# Side-chain swaps in a minibinder against a bacterial DUF3768 domain-containing protein

Target, a DUF3768 domain-containing protein: MNTEEITKIAALNDEYRRGTRFTVTRGVQEVIDFLGLIQAVRDYANFNEDNDPYGEHAFGKLDWYEETIYWKIDYYDQMLETWHSPLSPDCHRVLTIMLAEEY

Starting minibinder, 91 residues: GESLVEKAVELLVAIRLGLDPVEAEKQLQELVPQLTEEEAEEFVERFIEEAEKDPEKFGLIEEDAFYEDGVITIPQITPRGRDTYTVLLVQ

Backbone model:
């Protein structure tokens, strides 16, 4: 996969993450300032070679009060059964926010 | 015309049934922030009514969808087998 394709994937993932639909675990629903956490995920920008080695912007970690939070984007076909290419217009993205112990 | 609530329900149903879900999700994300608090509550009620027709397909087996403080929450089961919830921001 070339740099141009990776840059497009990161842009699509950034656009999706800044949207209004998220999947959350039960533990995440109970955190301090739940809506604030959602906004922090939307605004997340702490990508580097250690935490984002492929540059796709598909995973992140942040500290939220006394919790460690992970979020990730998975790429599915339209039936949510198998992996689908993140460059495909038919890719169904799902962004999940979870506690570190739920990962 | 179709109300915003009716359209939102139709879109979420389409997503759950796999009927052009990428496009339906895009439209739903554009529509949901336009809902008033009362419309968000009505959307949840009407989605629950549709989901009661096939609870396993829509993931509303043990818990209902709800609206609270600018957030619509809809129970679902992820492919990983953990209980998760779809969250839609009204703002």

In the starting model, the binder's third strand paired with the target backbone at Thr20, Phe22 and Val24, and its side chains reached target Phe34 and Ile38. The binder's second helix lay against target Tyr16, Arg21, Gln78, Asp90 and His92.

All structures, and all effects on binding, were computed rather than measured. Each trial was built on and compared with the working design, the best one up to that point.

## 1. Val22 to Arg, Glu25 to Ser, Arg80 to Tyr

Per the model, these swaps probably lowered affinity sharply, and they were dropped. Binder Val22 had rested against target Asp90 and His92, while Glu25 bonded to target Tyr16 and Arg21. No reliable complex emerged, but crowding at position 22 and a lost salt bridge are plausible causes.

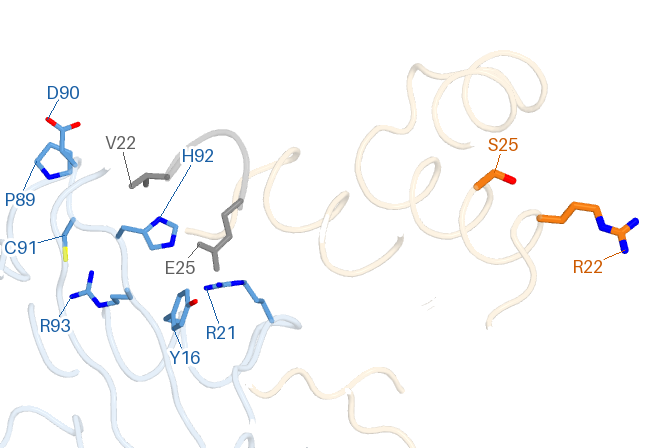
Glu25 to Ser and Val22 to Arg, overlaid on the earlier pose, with old side chains gray, new ones orange, and target residues, including Tyr16, Arg21, Asp90 and His92, blue. Only one of the repeated predictions is pictured each time, with dashes for its possible hydrogen bonds; the text counts only contacts that most of the models share.

## 2. Glu2 to Met, Ile15 to Val

Scoring this pair suggested better binding, and both entered the working design. Binder position 2 had no lasting contact before or after, and either residue at 15 only grazed target His92. Binder Gln29 gained a hydrogen bond to the target Arg21 backbone, but the swapped residues' own contacts do not explain the improvement.

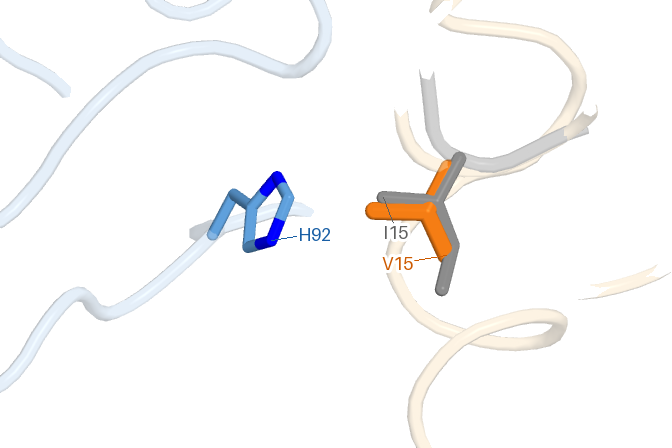
Ile15 to Val beside target His92.

## 3. Gln29 to His, Thr84 to Met

When these swaps were introduced, the predicted complex was weaker, and neither was kept. Binder Gln29 had hydrogen-bonded to the target's Thr20 side chain and its backbone at Thr20 and Arg21; histidine retained only the Thr20 backbone bond. Met84 extended packing from target Thr23 to Thr25. The flexible amide may suit this site better than a ring.

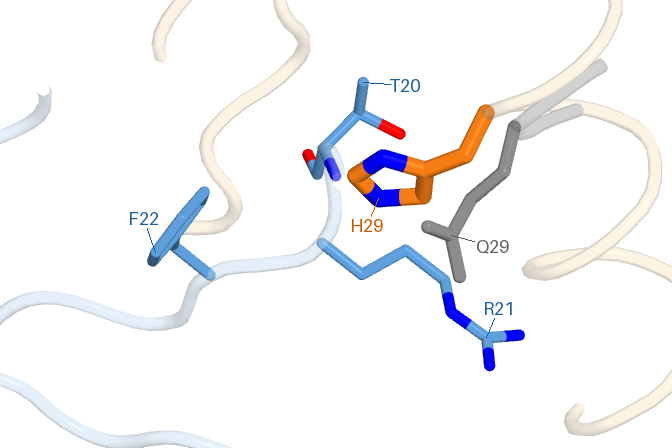
Gln29 to His near target Thr20, Arg21 and Phe22, with the old binder overlaid on the new pose.

## 4. Arg80 to Asn, Leu88 to Ser

The bottom line on this pair was much poorer predicted binding, so the working design stood. Binder Arg80 had only skimmed target Asp74 and Tyr76, whereas Leu88 lay against target Arg21. The variant could not be placed reliably; serine may be too small to cover the arginine's hydrocarbon stem.

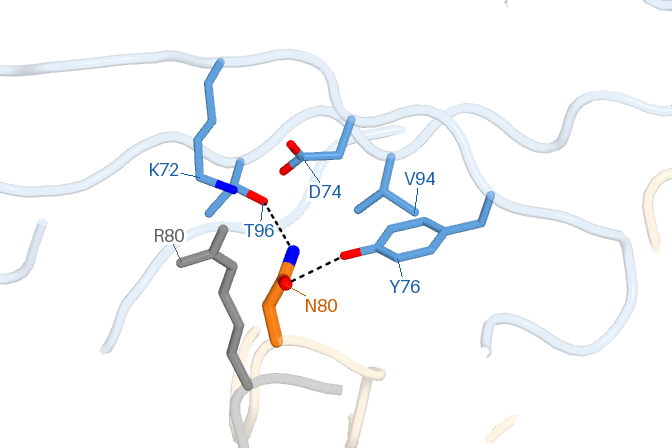
Arg80 to Asn near target Lys72, Asp74 and Tyr76.

## 5. Gln76 to Tyr, Leu88 to Glu

With these swaps in the binder, binding was expected to weaken greatly, and both were discarded. Binder Gln76 had hydrogen-bonded to target Thr23. Glutamate at 88 could in principle pair with target Arg21, yet no convincing complex formed, which again hints that leucine's nonpolar packing mattered.

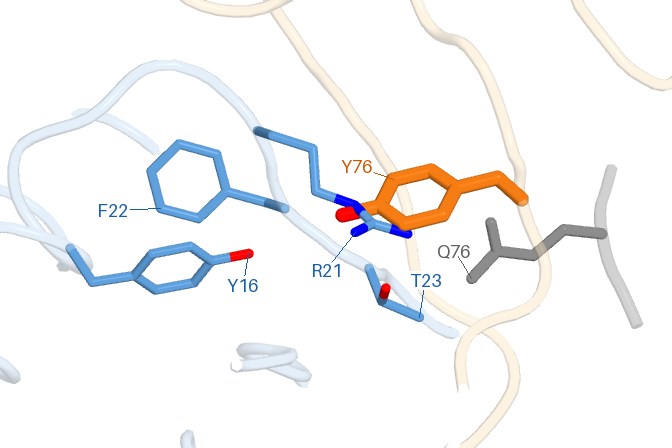
Gln76 to Tyr, overlaid on the earlier pose, near target Tyr16, Arg21 and Thr23.

## 6. Gln76 to Tyr, Leu89 to Pro

Per the model, this combination probably cut affinity severely, and it was rejected. Binder Leu89 had made a backbone hydrogen bond with target Thr20 and packed against target Phe22 and Ile38. The new arrangement was uncertain, but proline lacks an amide hydrogen and could disrupt strand pairing. Tyr76 may also have contributed.

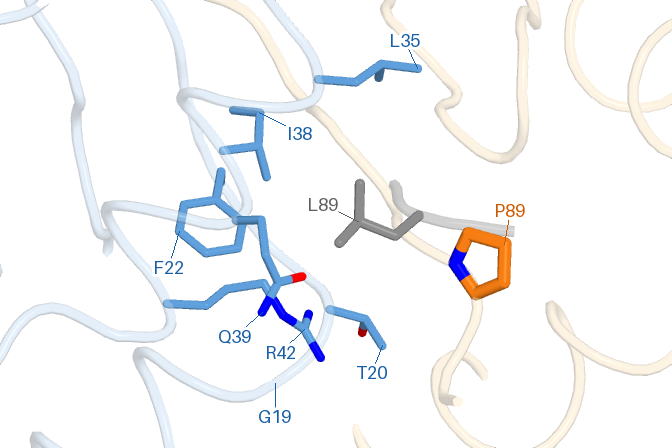
Leu89 to Pro near target Thr20, Phe22 and Ile38.

## 7. Glu25 to Asp, Thr84 to Val

Scoring these swaps suggested far better binding, and both were carried forward. Binder Asp25 kept the hydrogen bond to target Tyr16 and the salt bridge to target Arg21, and now packed against target His92 instead of hydrogen-bonding to it. Val84, like threonine, sat on target Thr23. Binder Pro21 and Val22 gained packing, and Asp83 paired with target Arg26. A shorter acid may let the helix settle closer, and valine favors strands, but neither swap was tested alone.

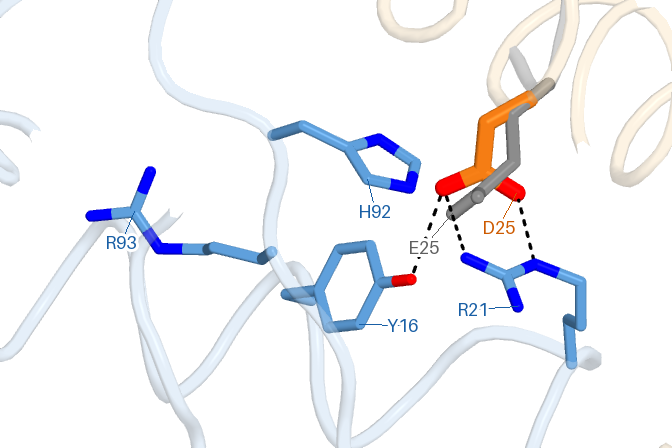
Glu25 to Asp among target Tyr16, Arg21 and His92.

## 8. Asp20 to Gln, Val87 to Gln

When both glutamines were introduced, the modelled complex was much weaker, and they were dropped. Binder Asp20 had been peripheral, but Val87 had nestled among target Phe22, Val24 and Phe34. No dependable structure resulted; a polar amide probably suits that hydrophobic patch poorly.

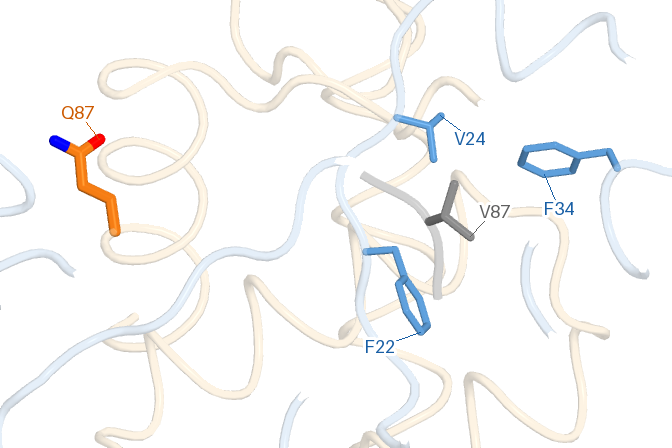
Val87 to Gln, overlaid on the earlier pose, near target Phe22, Val24 and Phe34.

## 9. Pro21 to Gln, Val84 to Phe

The verdict on this pair was far poorer computed binding, and it was not kept. Binder position 21 exchanged target Gln78 and His92 for Leu80, while Phe84 spread from target Thr23 onto Thr25. Binder Asp25 and Gln29 lost hydrogen bonds to target Tyr16 and Thr20, respectively, suggesting a displaced helix.

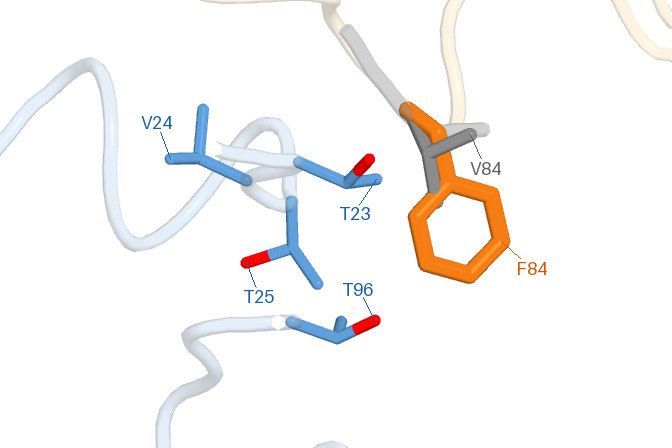
Val84 to Phe near target Thr23, Thr25 and Thr96.

## 10. Val22 to Thr, Tyr67 to Phe, Arg82 to Lys

With these swaps in place, binding was predicted to improve, and all three joined the working design. Where binder Val22 had only packed, threonine hydrogen-bonded to target Gln78 and the backbone of target Asp90 and Cys91. Position 67 stayed off the interface, and Lys82 merely brushed target Glu102. Adding a hydroxyl without adding bulk is the likeliest explanation, although binder Glu63 also gained a salt bridge to target Arg26.

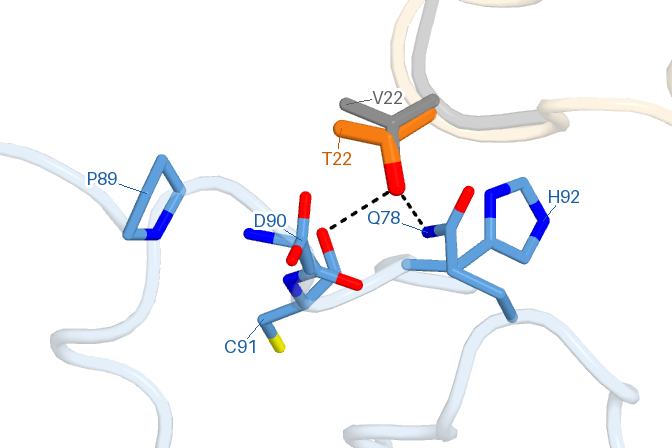
Val22 to Thr beside target Gln78, Asp90 and Cys91.

## 11. Asp20 to Asn, Pro33 to Leu, Tyr85 to Phe

Per the model, these swaps probably lowered affinity, and none was retained. Binder Phe85 preserved tyrosine's packing and backbone pairing but lost its hydrogen bond to target Arg26. Leu33 scarcely reached target Thr20, where proline had packed, and Asn20 made no steady contact. The missing hydroxyl may account for part of the decline.

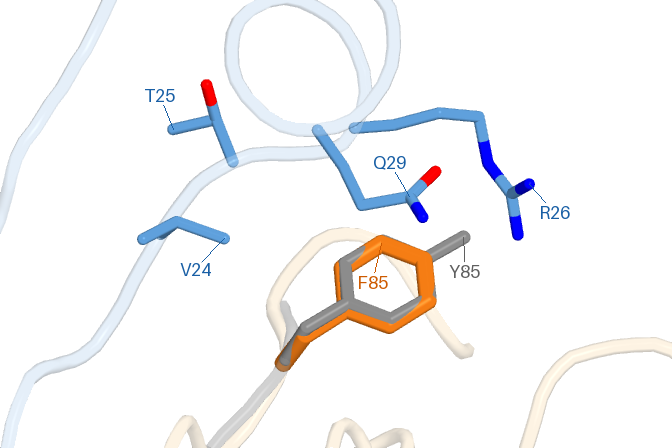
Tyr85 to Phe against target Val24, Thr25, Arg26 and Gln29.

## 12. Gly18 to Asn, Leu28 to Asp

Scoring this pair suggested much poorer binding, leaving the working design unchanged. Binder Asp28 turned a glancing contact with target Arg21 into a salt bridge, while Asn18 lost glycine's faint contacts. Binder Thr22, however, lost its bonds to the backbone of target Asp90 and Cys91, which may have outweighed the new charge pair.

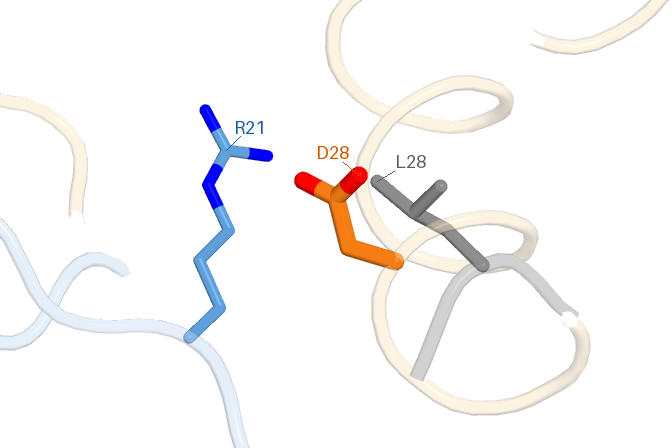
Leu28 to Asp beside target Arg21.

## 13. Pro33 to Ala, Val84 to Leu

When these swaps were made, the computed complex was far weaker, and both were discarded. Binder Ala33 gave up proline's contact with target Thr20, and Leu84 reached target Thr25 as well as Thr23. The salt bridge from binder Glu63 to target Arg26 disappeared. Lost helix packing or a strand nudged by leucine could be responsible.

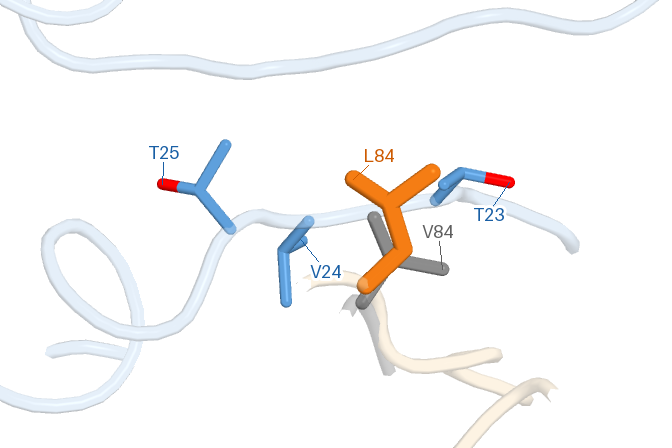
Val84 to Leu near target Thr23, Val24 and Thr25.

## 14. Pro21 to Ala, Asp83 to Glu

The bottom line on these swaps was roughly unchanged predicted binding, and they were not adopted. Binder Ala21 still touched target His92 but traded packing against target Gln78 and Leu80 for a backbone hydrogen bond to Gln78. Glu83 formed a salt bridge with target Arg26, which aspartate had hardly reached. Gains and losses may have cancelled.

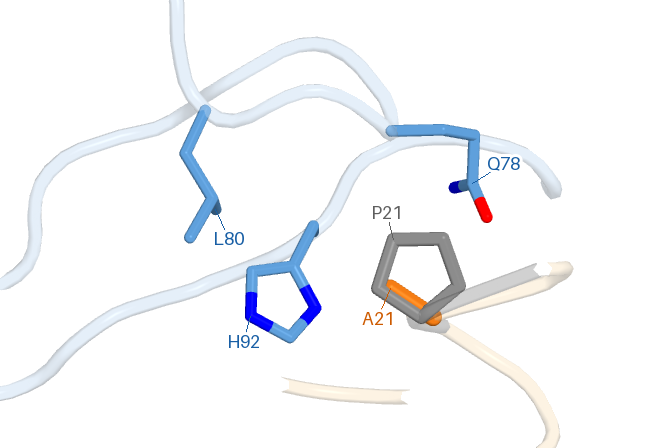
Pro21 to Ala near target Gln78, Leu80 and His92.

## 15. Glu30 to Ala, Val84 to Thr

With this pair introduced, binding was expected to weaken, so the working design stood. Binder position 30 had no stable target contact in either form. Thr84 touched target Thr25 in addition to Thr23, and binder Thr22 lost its packing against target Cys91. This supports valine over its polar look-alike, though an indirect effect of Ala30 remains possible.

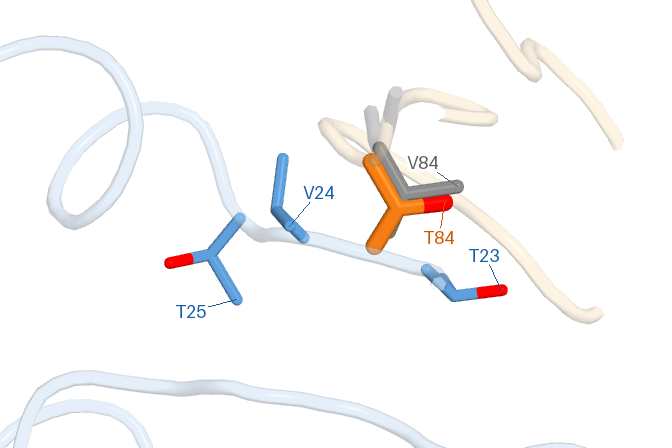
Val84 to Thr near target Thr23, Val24 and Thr25.

## 16. Val84 to Phe, Tyr85 to Ile

Per the model, these adjacent swaps probably reduced affinity greatly, and they were dropped. Binder Ile85 kept the backbone bond with target Val24 but lost tyrosine's contacts with target Thr25 and Arg26. Phe84 again extended to target Thr25, and binder Pro21 left target Gln78 and His92, suggesting that strand changes can unsettle the helix.

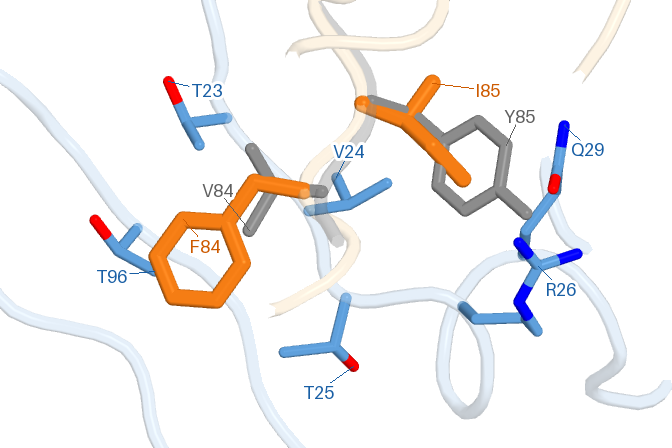
Tyr85 to Ile and Val84 to Phe near target Thr23, Thr25, Arg26 and Gln29.

## 17. Asp25 to Pro, Phe66 to Tyr, Val84 to His

Scoring these swaps suggested far poorer binding, and none was kept. Binder Phe66 had only grazed target Gln29, and Val84 had covered target Thr23; the new contacts could not be trusted. Proline removed the acid that engaged target Tyr16 and Arg21 and may have distorted the helix, while histidine added bulk at 84.

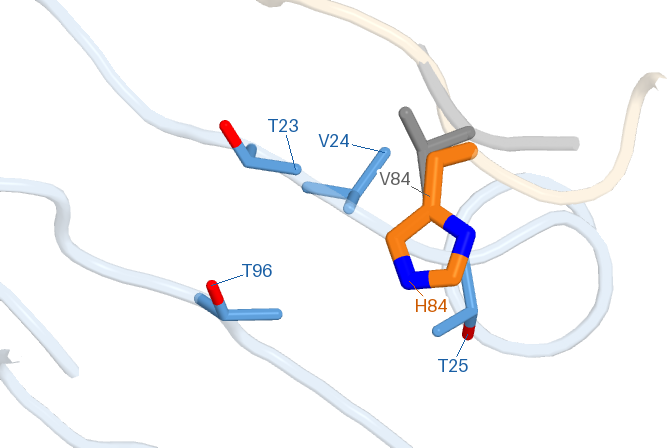
Val84 to His near target Thr23, Thr25 and Thr96.

## 18. Asp25 to Pro, Tyr85 to Arg

When this pair was introduced, the predicted complex was much weaker, and it was rejected. No clear binding mode emerged. Besides the likely cost of proline at binder position 25, Arg85 would put a positive charge beside target Arg26, where tyrosine had packed and hydrogen-bonded.

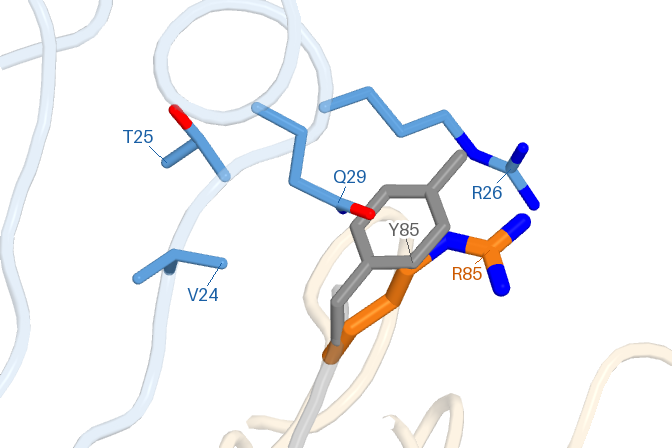
Tyr85 to Arg near target Val24, Arg26 and Gln29.

## The final design and what the predictions favor

The best design came from trial 10 and was predicted to bind far better than the start, with a confidently modelled interface. It carried Glu2 to Met, Ile15 to Val, Val22 to Thr, Glu25 to Asp, Tyr67 to Phe, Arg82 to Lys and Thr84 to Val.

Final sequence: GMSLVEKAVELLVAVRLGLDPTEADKQLQELVPQLTEEEAEEFVERFIEEAEKDPEKFGLIEEDAFFEDGVITIPQITPRGKDVYTVLLVQ

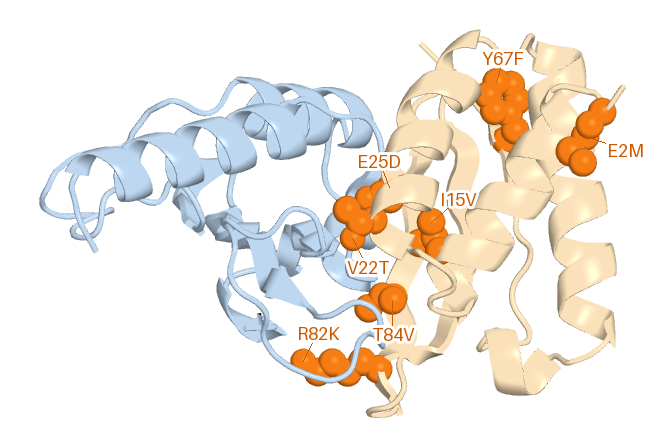
The final complex, with the target pale blue, the binder pale orange and side chains that differ from the start as orange spheres.

Because swaps always came in groups, preferences at single positions are inferences. The predictions favor a binder strand paired with target Thr20, Phe22 and Val24. Along it, they favor compact, nonpolar Val84 on target Thr23, the ring and hydroxyl of Tyr85 at target Arg26, Leu88 against target Arg21, and hydrophobic Val87 and Leu89 over target Phe22, Phe34 and Ile38.

On the binder's helix, they favor a small residue such as proline at 21, a threonine hydroxyl at 22 for the target's Asp90 and Cys91 backbone, and a short acid at 25 for target Tyr16 and Arg21. The Gln29 amide and Pro33 ring complete the contact around target Thr20.

They disfavor bulk at binder position 84, polar replacements at 87 or 88, proline at 25 or 89, arginine at 22 or 85, and new salt bridges that come at the expense of existing hydrogen bonds.